# Substitutions in a minibinder against a BON domain-containing protein

The target is a BON domain-containing protein from an Armatimonadota bacterium.

Target sequence: MGDERAELADQIERAIANKLRMWAIHVEVTDETVVLQGGVRTSQEYHQAMEVAHELAGKRGVIAEIIVRQEPTTHE

Starting binder sequence: PRVLERFEKPVEVDGEPVVGTVTRLRDGDFVYLDVEAVDPAGNRATFRSDDPDPEKIAAMIRVQMKRVRRRKREAAR

Folding the sequences together gives this model.
């Protein structure tokens, strides 16, 4: 009964980790939201995590508390 | 990033008025929201999201404000 949100949180967390090939994002699920917390290195990783979360969130909104340490893509 | 729009979203949280400021941004190929909400006690809840649905934005503001309030209560003990 109360396990379903915890199971969904684990599912999303694992799916993100598989997509990014790293364990960088913690997931909590409430009745109405999915909350992502953590850090990634690039905007691409951020958007990949959000894409996975949205695929599994259903009608829940996705809240991002994710720090992005985007490396400058300077010309060289 | 370029600001596409900014608007206020009033939300009721536990019977209190909370005003969210929603900024929709474009950064290259990505469009997303930065949200900041402040309640009457001065608690500030901030977060980012991709979901433009007004009802989901309201739900996210409620949830994030409650999380901020909880952290403040726990820190005060």
């Amino acid at each position: 009964m109360g396990d379903e949100r915890a199971e969904l949180a684990d599912q999303i967390e694992r799916a993100i980790a598989n997509k990014l090939r790293m364990w960088a994002i913690h997931v909590e699920v409430t009745d109405e939201t999915v909350v992502l917390q953590g850090g990634v290195r690039t905007s691409q990783e951020y958007h990949q995590a959000m894409e996975v979360a949205h695929e599994l969130a259903g009608k829940r909104g996705v809240i991002a508390e994710i720090i992005v340490r985007q490396e400058p893509t300077t010309h060289e | 990033p370029r600001v596409l729009e900014r608007f206020e979203k009033p939300v009721e949280v536990d019977g209190e008025p909370v005003v969210g400021t929603v900024t929709r941004l474009r950064d290259g190929d990505f469009v997303y929201l930065d949200v900041e909400a402040v309640d009457p006690a001065g608690n500030r809840a901030t977060f980012r999201s991709d979901d433009p649905d007004p009802e989901k934005i309201a739900a996210m503001i409620r949830v994030q404000m409650k999380r901020v309030r909880r952290r403040k209560r726990e820190a005060a003990r």

All structures and changes in binding described here are computed predictions, not measurements.

## S49→Y

The starting binder is the first template, meaning the best design so far. Its strand residue S49 hydrogen bonds to the backbone of target V62. With S49→Y, the design is predicted to bind worse. The tyrosine lies against target V62 and I63, but the hydrogen bond is gone and binder K56, A59 and M60 lose contacts. The ring may be too bulky for this position.

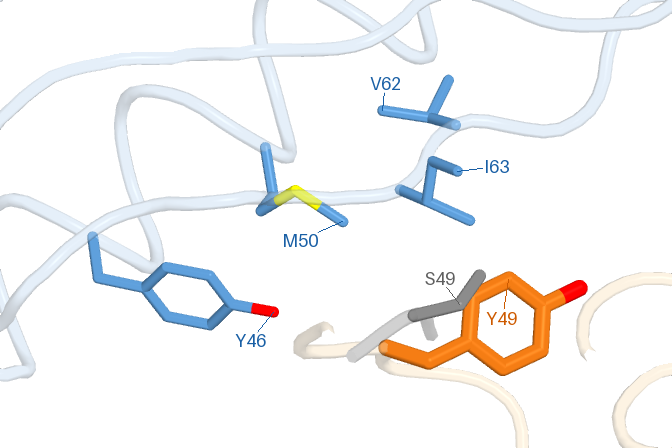
S49→Y, with the old side chain in gray, the new one in orange, and target Y46, M50, V62 and I63 in blue. Here and below, any dashes link polar atoms that lie close in one sampled model; some don't hold up in repeat predictions, and the text doesn't count them.

## F30→Y and R48→K

Both substitutions fall in binder strands. F30 rests on target H47, while R48 touches target Y46 and forms a backbone hydrogen bond with target A64. Computed binding goes up, and this design becomes the template. Y30 and K48 keep the same partners, so the contacts neither explain the gain nor show which substitution supplies it.

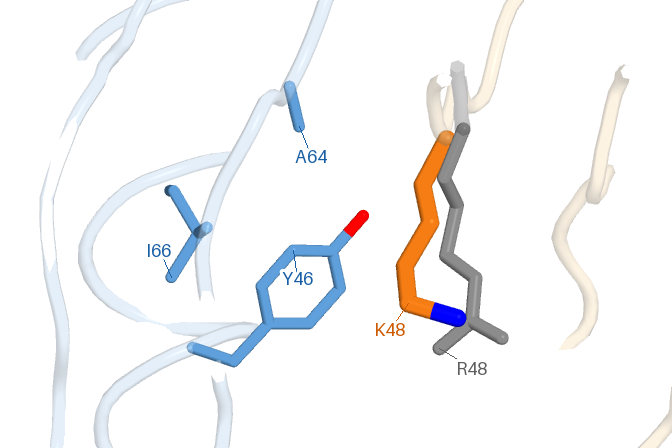
R48→K beside target Y46, A64 and I66.

## R62→E and R70→E

In the binder helix, R62 forms a salt bridge with target E32, and R70 has no steady target contact. Making both glutamate is predicted to weaken binding. Neither new residue engages the target. The lost bridge is a plausible cause, although both charge reversals could be unfavorable near an acidic surface.

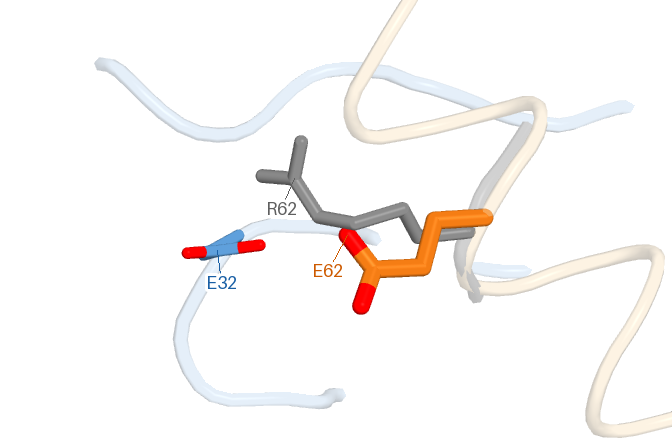
R62→E near target E32.

## K48→R and Q64→H

Binder K48 contacts target Y46 and A64. In the binder helix, Q64 touches target I63 and E65 and hydrogen bonds to the latter. The paired substitutions give a large predicted loss, with no reliable model of the complex. Because the starting binder accommodates R48, the histidine is the likelier cause, but it is not tested alone.

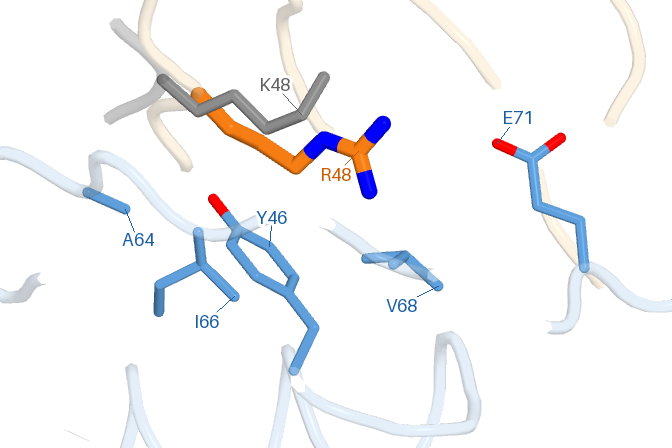
K48→R with target Y46, A64 and I66 among its neighbors.

## K48→R and R67→Q

The same change at binder position 48 now accompanies one at helix residue R67, which forms salt bridges with target E28 and E65, touches V35 and hydrogen bonds to Q37. Computed binding falls sharply, and the binder's placement becomes uncertain. A shorter, neutral glutamine cannot form those bridges, which may account for much of the combined effect.

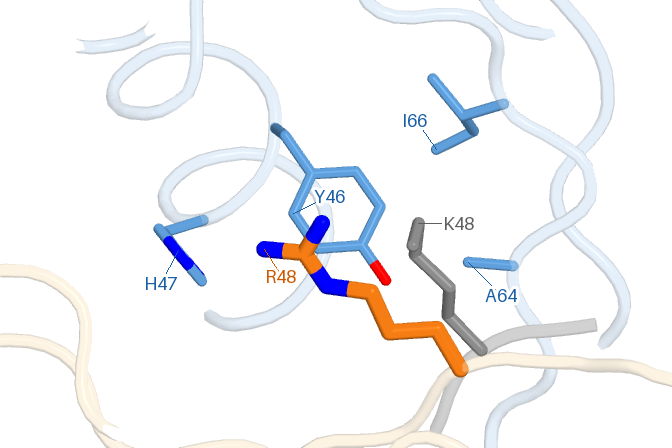
K48→R alongside target Y46, H47, A64 and I66.

## R6→E and K48→P

R6, in the binder's first strand, makes no steady target contact, whereas K48 pairs its backbone with target A64. This design is predicted to bind far worse and yields no trustworthy pose. Proline lacks an amide hydrogen and distorts strands, so it probably disrupts the pairing, though a contribution from E6 cannot be excluded.

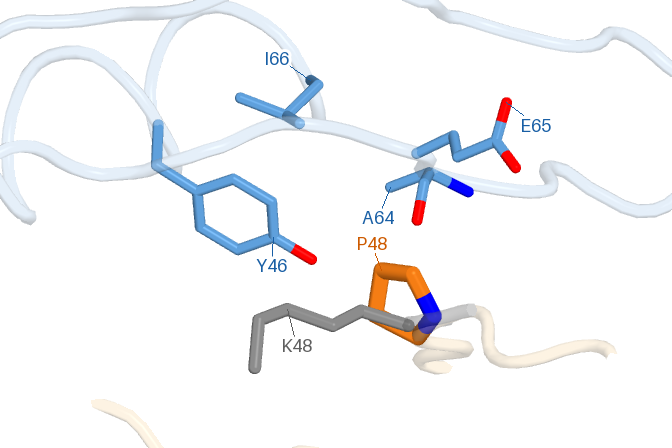
K48→P laid onto the template's pose, near target Y46, A64, E65 and I66.

## F47→V and S49→R

These binder strand residues flank K48, with F47 against target I63 and S49 bonded to the backbone of target V62. Replacing both is predicted to weaken binding greatly, and no dependable complex emerges. Valine offers less hydrophobic surface and arginine needs much more room than serine, so either could unsettle the strand.

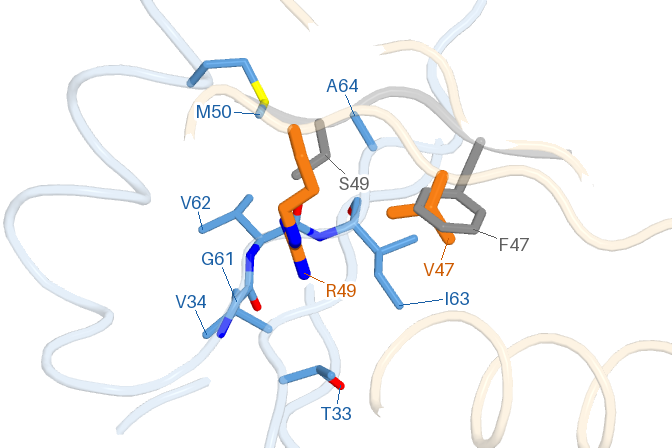
S49→R and F47→V laid onto the template's pose, near target M50, V62, I63 and A64.

## D50→L

Binder loop residue D50 sits against M50 and H54 of a target helix. D50→L brings a predicted gain and is carried forward in the template. Leucine keeps both contacts and adds target E51, while binder K56 gains a hydrogen bond to the backbone of target G58. A nonpolar side chain probably suits the methionine better, and it removes a negative charge near the target's glutamate.

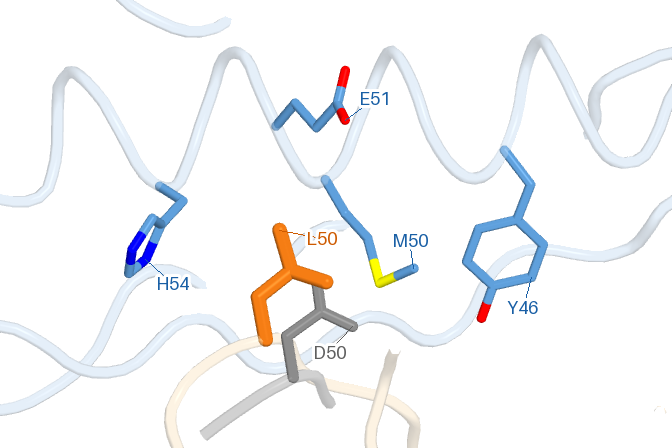
D50→L beside target Y46, M50, E51 and H54.

## Y32→H and R67→I

Binder strand residue Y32 touches target H47, and binder R67 engages target V35, Q37 and E65. With both replaced, computed binding goes down steeply. H32 still meets target H47, but binder D27 loses its hydrogen bond to that residue. I67 retains only target V35. The loss of arginine's polar contacts is a likely contributor, although the two substitutions are not separated.

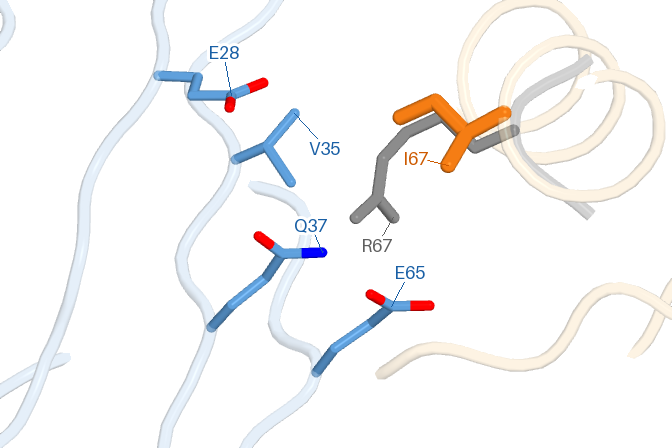
R67→I facing target E28, V35, Q37 and E65.

## S49→D and L50→A

Binder S49 bonds to the backbone of target V62, and the adjacent L50 covers target M50, E51 and H54. The result is a large predicted loss. D49 touches target V62 but hydrogen bonds to H54 instead, and A50 only grazes target M50 and H54. Binder K56 and R62 also lose their bonds to target G58 and E32. Both the redirected hydrogen bond and the thinner packing could matter.

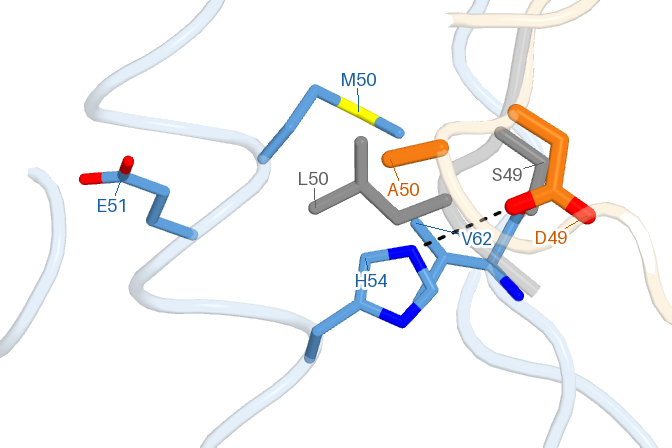
L50→A and S49→D with target M50, E51, H54 and V62.

## Q64→Y

Binder Q64 lies on target I63 and hydrogen bonds to target E65. Q64→Y is predicted to bind far worse, with no well-defined placement on the target. This single substitution shows that the position is sensitive. A rigid ring probably cannot reproduce the fit and hydrogen-bond geometry of the glutamine amide.

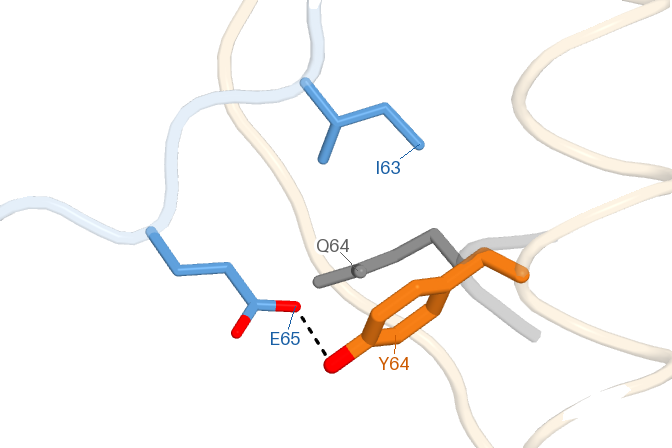
Q64→Y next to target I63 and E65.

## F47→I and V63→Y

Binder F47 and helix residue V63 both touch target I63, and V63 also reaches target T33. Together the substitutions are predicted to weaken binding. I47 keeps its contact, and Y63 spreads over target T30, T33, V35 and I63. However, binder D27, K48 and L50 lose contact with target H47, Y46 and H54, respectively. Repacking on the target's sheet may draw the binder away from the target's helix.

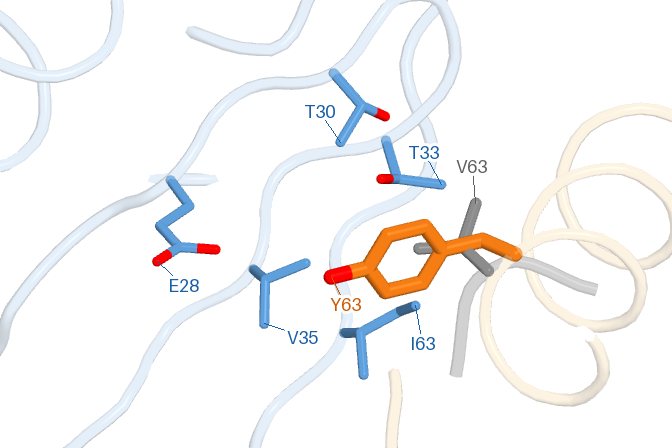
V63→Y over target E28, T30, T33, V35 and I63.

## A59→T

In the binder helix, A59 touches target loop residue E32. A59→T leaves computed binding essentially unchanged, and the template keeps alanine. Threonine makes the same contact, suggesting room for a small neutral side chain but little to gain from its hydroxyl.

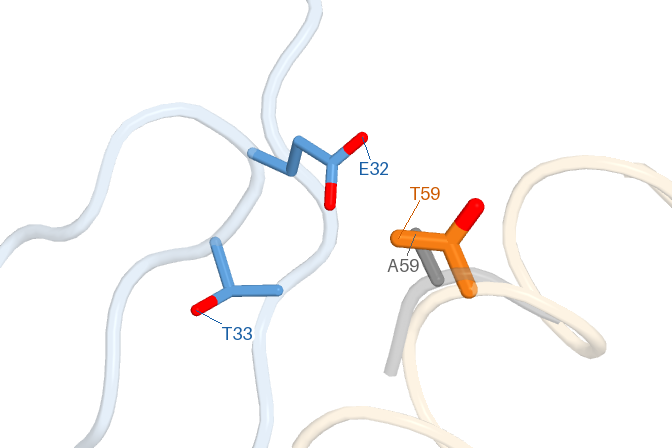
A59→T beside target E32 and T33.

## Q64→K

Here lysine replaces the binder glutamine that contacts target I63 and E65. Computed binding drops sharply, and the complex cannot be modelled with confidence. A positive charge might seem suited to target E65, but this result and the tyrosine design suggest that glutamine's shape and neutral amide matter more.

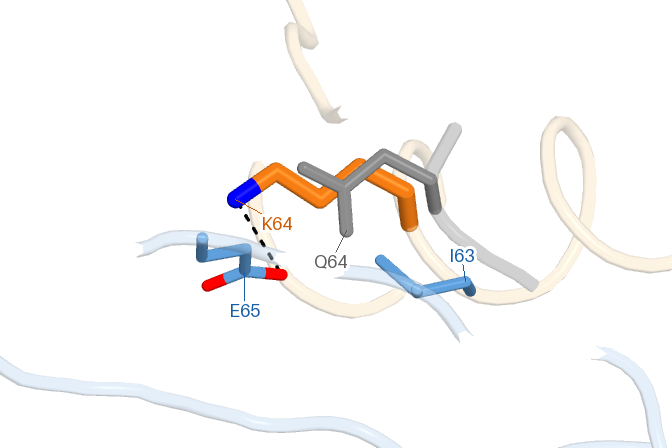
Q64→K next to target I63 and E65.

## L50→Y

Binder L50 is nestled against target M50, E51 and H54. L50→Y produces a large predicted loss. Tyrosine keeps these partners and adds a hydrogen bond to target H47, while binder K56 loses its bond to target G58. The contacts alone do not explain so large a drop, though the ring may fit poorly and shift the loop.

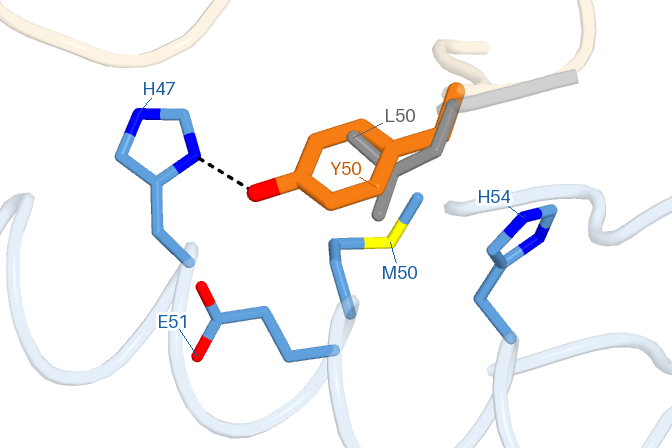
L50→Y against target H47, M50, E51 and H54.

## Y30→M and K48→Q

In the current template, Y30 touches target H47 and E51, and K48 contacts target Y46 and A64. After both substitutions, predicted binding is about the same, and neither is retained. M30 touches target H47 and M50, while binder Y32 loses target H47. Q48 preserves the lysine's contacts and adds a hydrogen bond to target Y46. Both positions may be tolerant, or their effects may cancel.

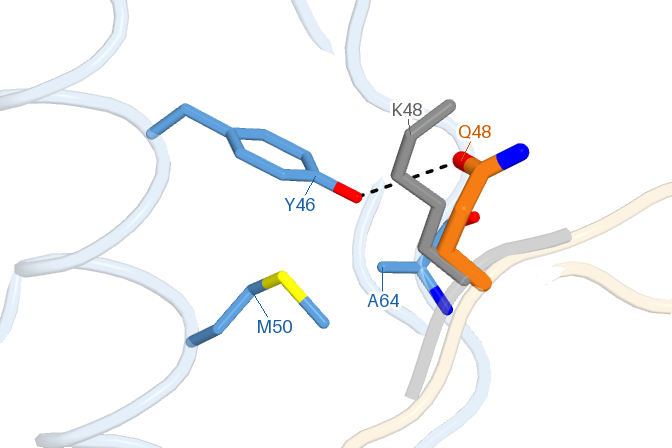
K48→Q near target Y46, M50 and A64.

## A59→E

Binder A59 adjoins target E32, the salt-bridge partner of binder R62. A59→E is predicted to bind worse. The glutamate still touches target E32, but that bridge disappears, as does the bond from binder K56 to target G58. Since neutral threonine is tolerated, repulsion between the two carboxylates is a likely reason.

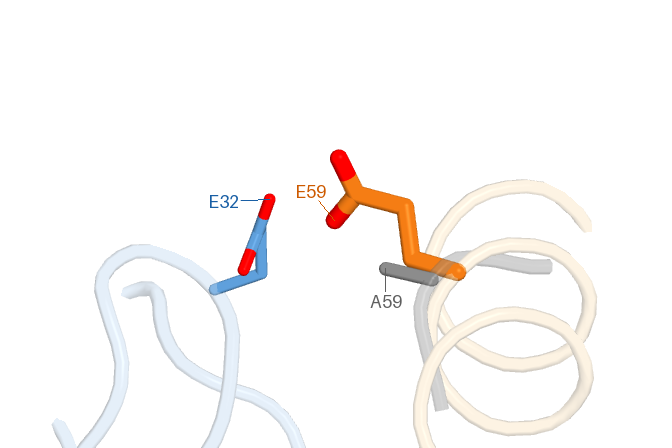
A59→E beside target E32.

## Y30→F and L50→D

These substitutions restore starting residues where binder Y30 touches target H47 and E51, and binder L50 touches target M50, E51 and H54. Computed binding goes down. Neither restored residue reaches target E51. Binder K56 loses its bond to target G58, and binder D27 switches from target H47 to S43. The result agrees with the earlier preference for leucine but leaves the role of Y30 unresolved.

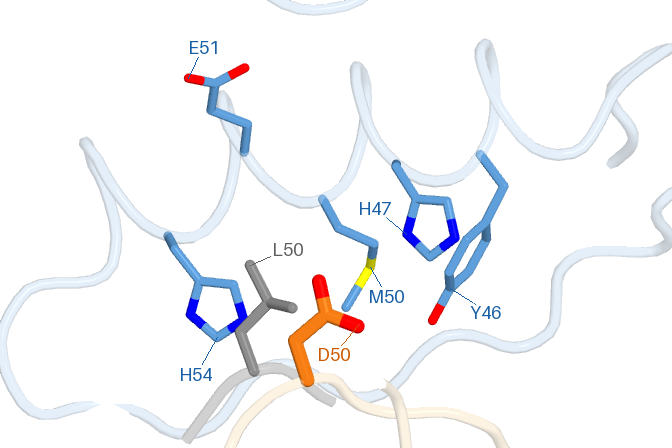
L50→D with target Y46, H47, M50, E51 and H54.

## The final design

The best design carries F30→Y, R48→K and D50→L. It is predicted to bind far better than the starting binder, and its interface is modelled with confidence.

Final binder sequence: PRVLERFEKPVEVDGEPVVGTVTRLRDGDYVYLDVEAVDPAGNRATFKSLDPDPEKIAAMIRVQMKRVRRRKREAAR

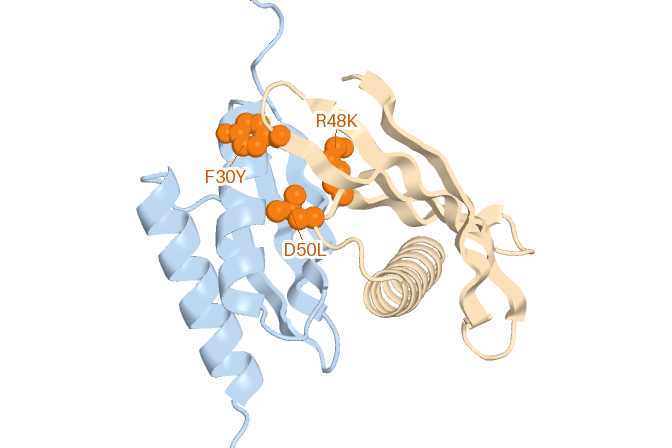
The final complex, with the target in pale blue, the binder in pale orange, and side chains that differ from the start as orange spheres.

## What the target wants from a binder

Along the target strand from V62 to E65, the predictions favor a binder strand with an intact backbone bond from position 48 to target A64 and a small serine at 49. Lysine, arginine and glutamine can all keep that backbone bond, whereas proline is best avoided. Binder F47, M60 and V63 provide hydrophobic cover for target I63, although their individual contributions are untested.

On the target helix, the clearest predicted preference is for a medium-sized nonpolar residue at binder position 50, where leucine fits M50, E51 and H54 better than aspartate or tyrosine. Binder Y30 and Y32 supply aromatic contacts to target H47, with some apparent latitude at position 30.

In the binder helix, the predictions strongly favor Q64 over tyrosine or lysine. They also support keeping R62 opposite target E32 and R67 opposite target E65, though both are changed only in paired substitutions. Position 59 suits a small neutral residue, and acidic side chains near target E32 are best avoided. Larger side chains that add local contacts while costing others elsewhere tend to lower computed binding.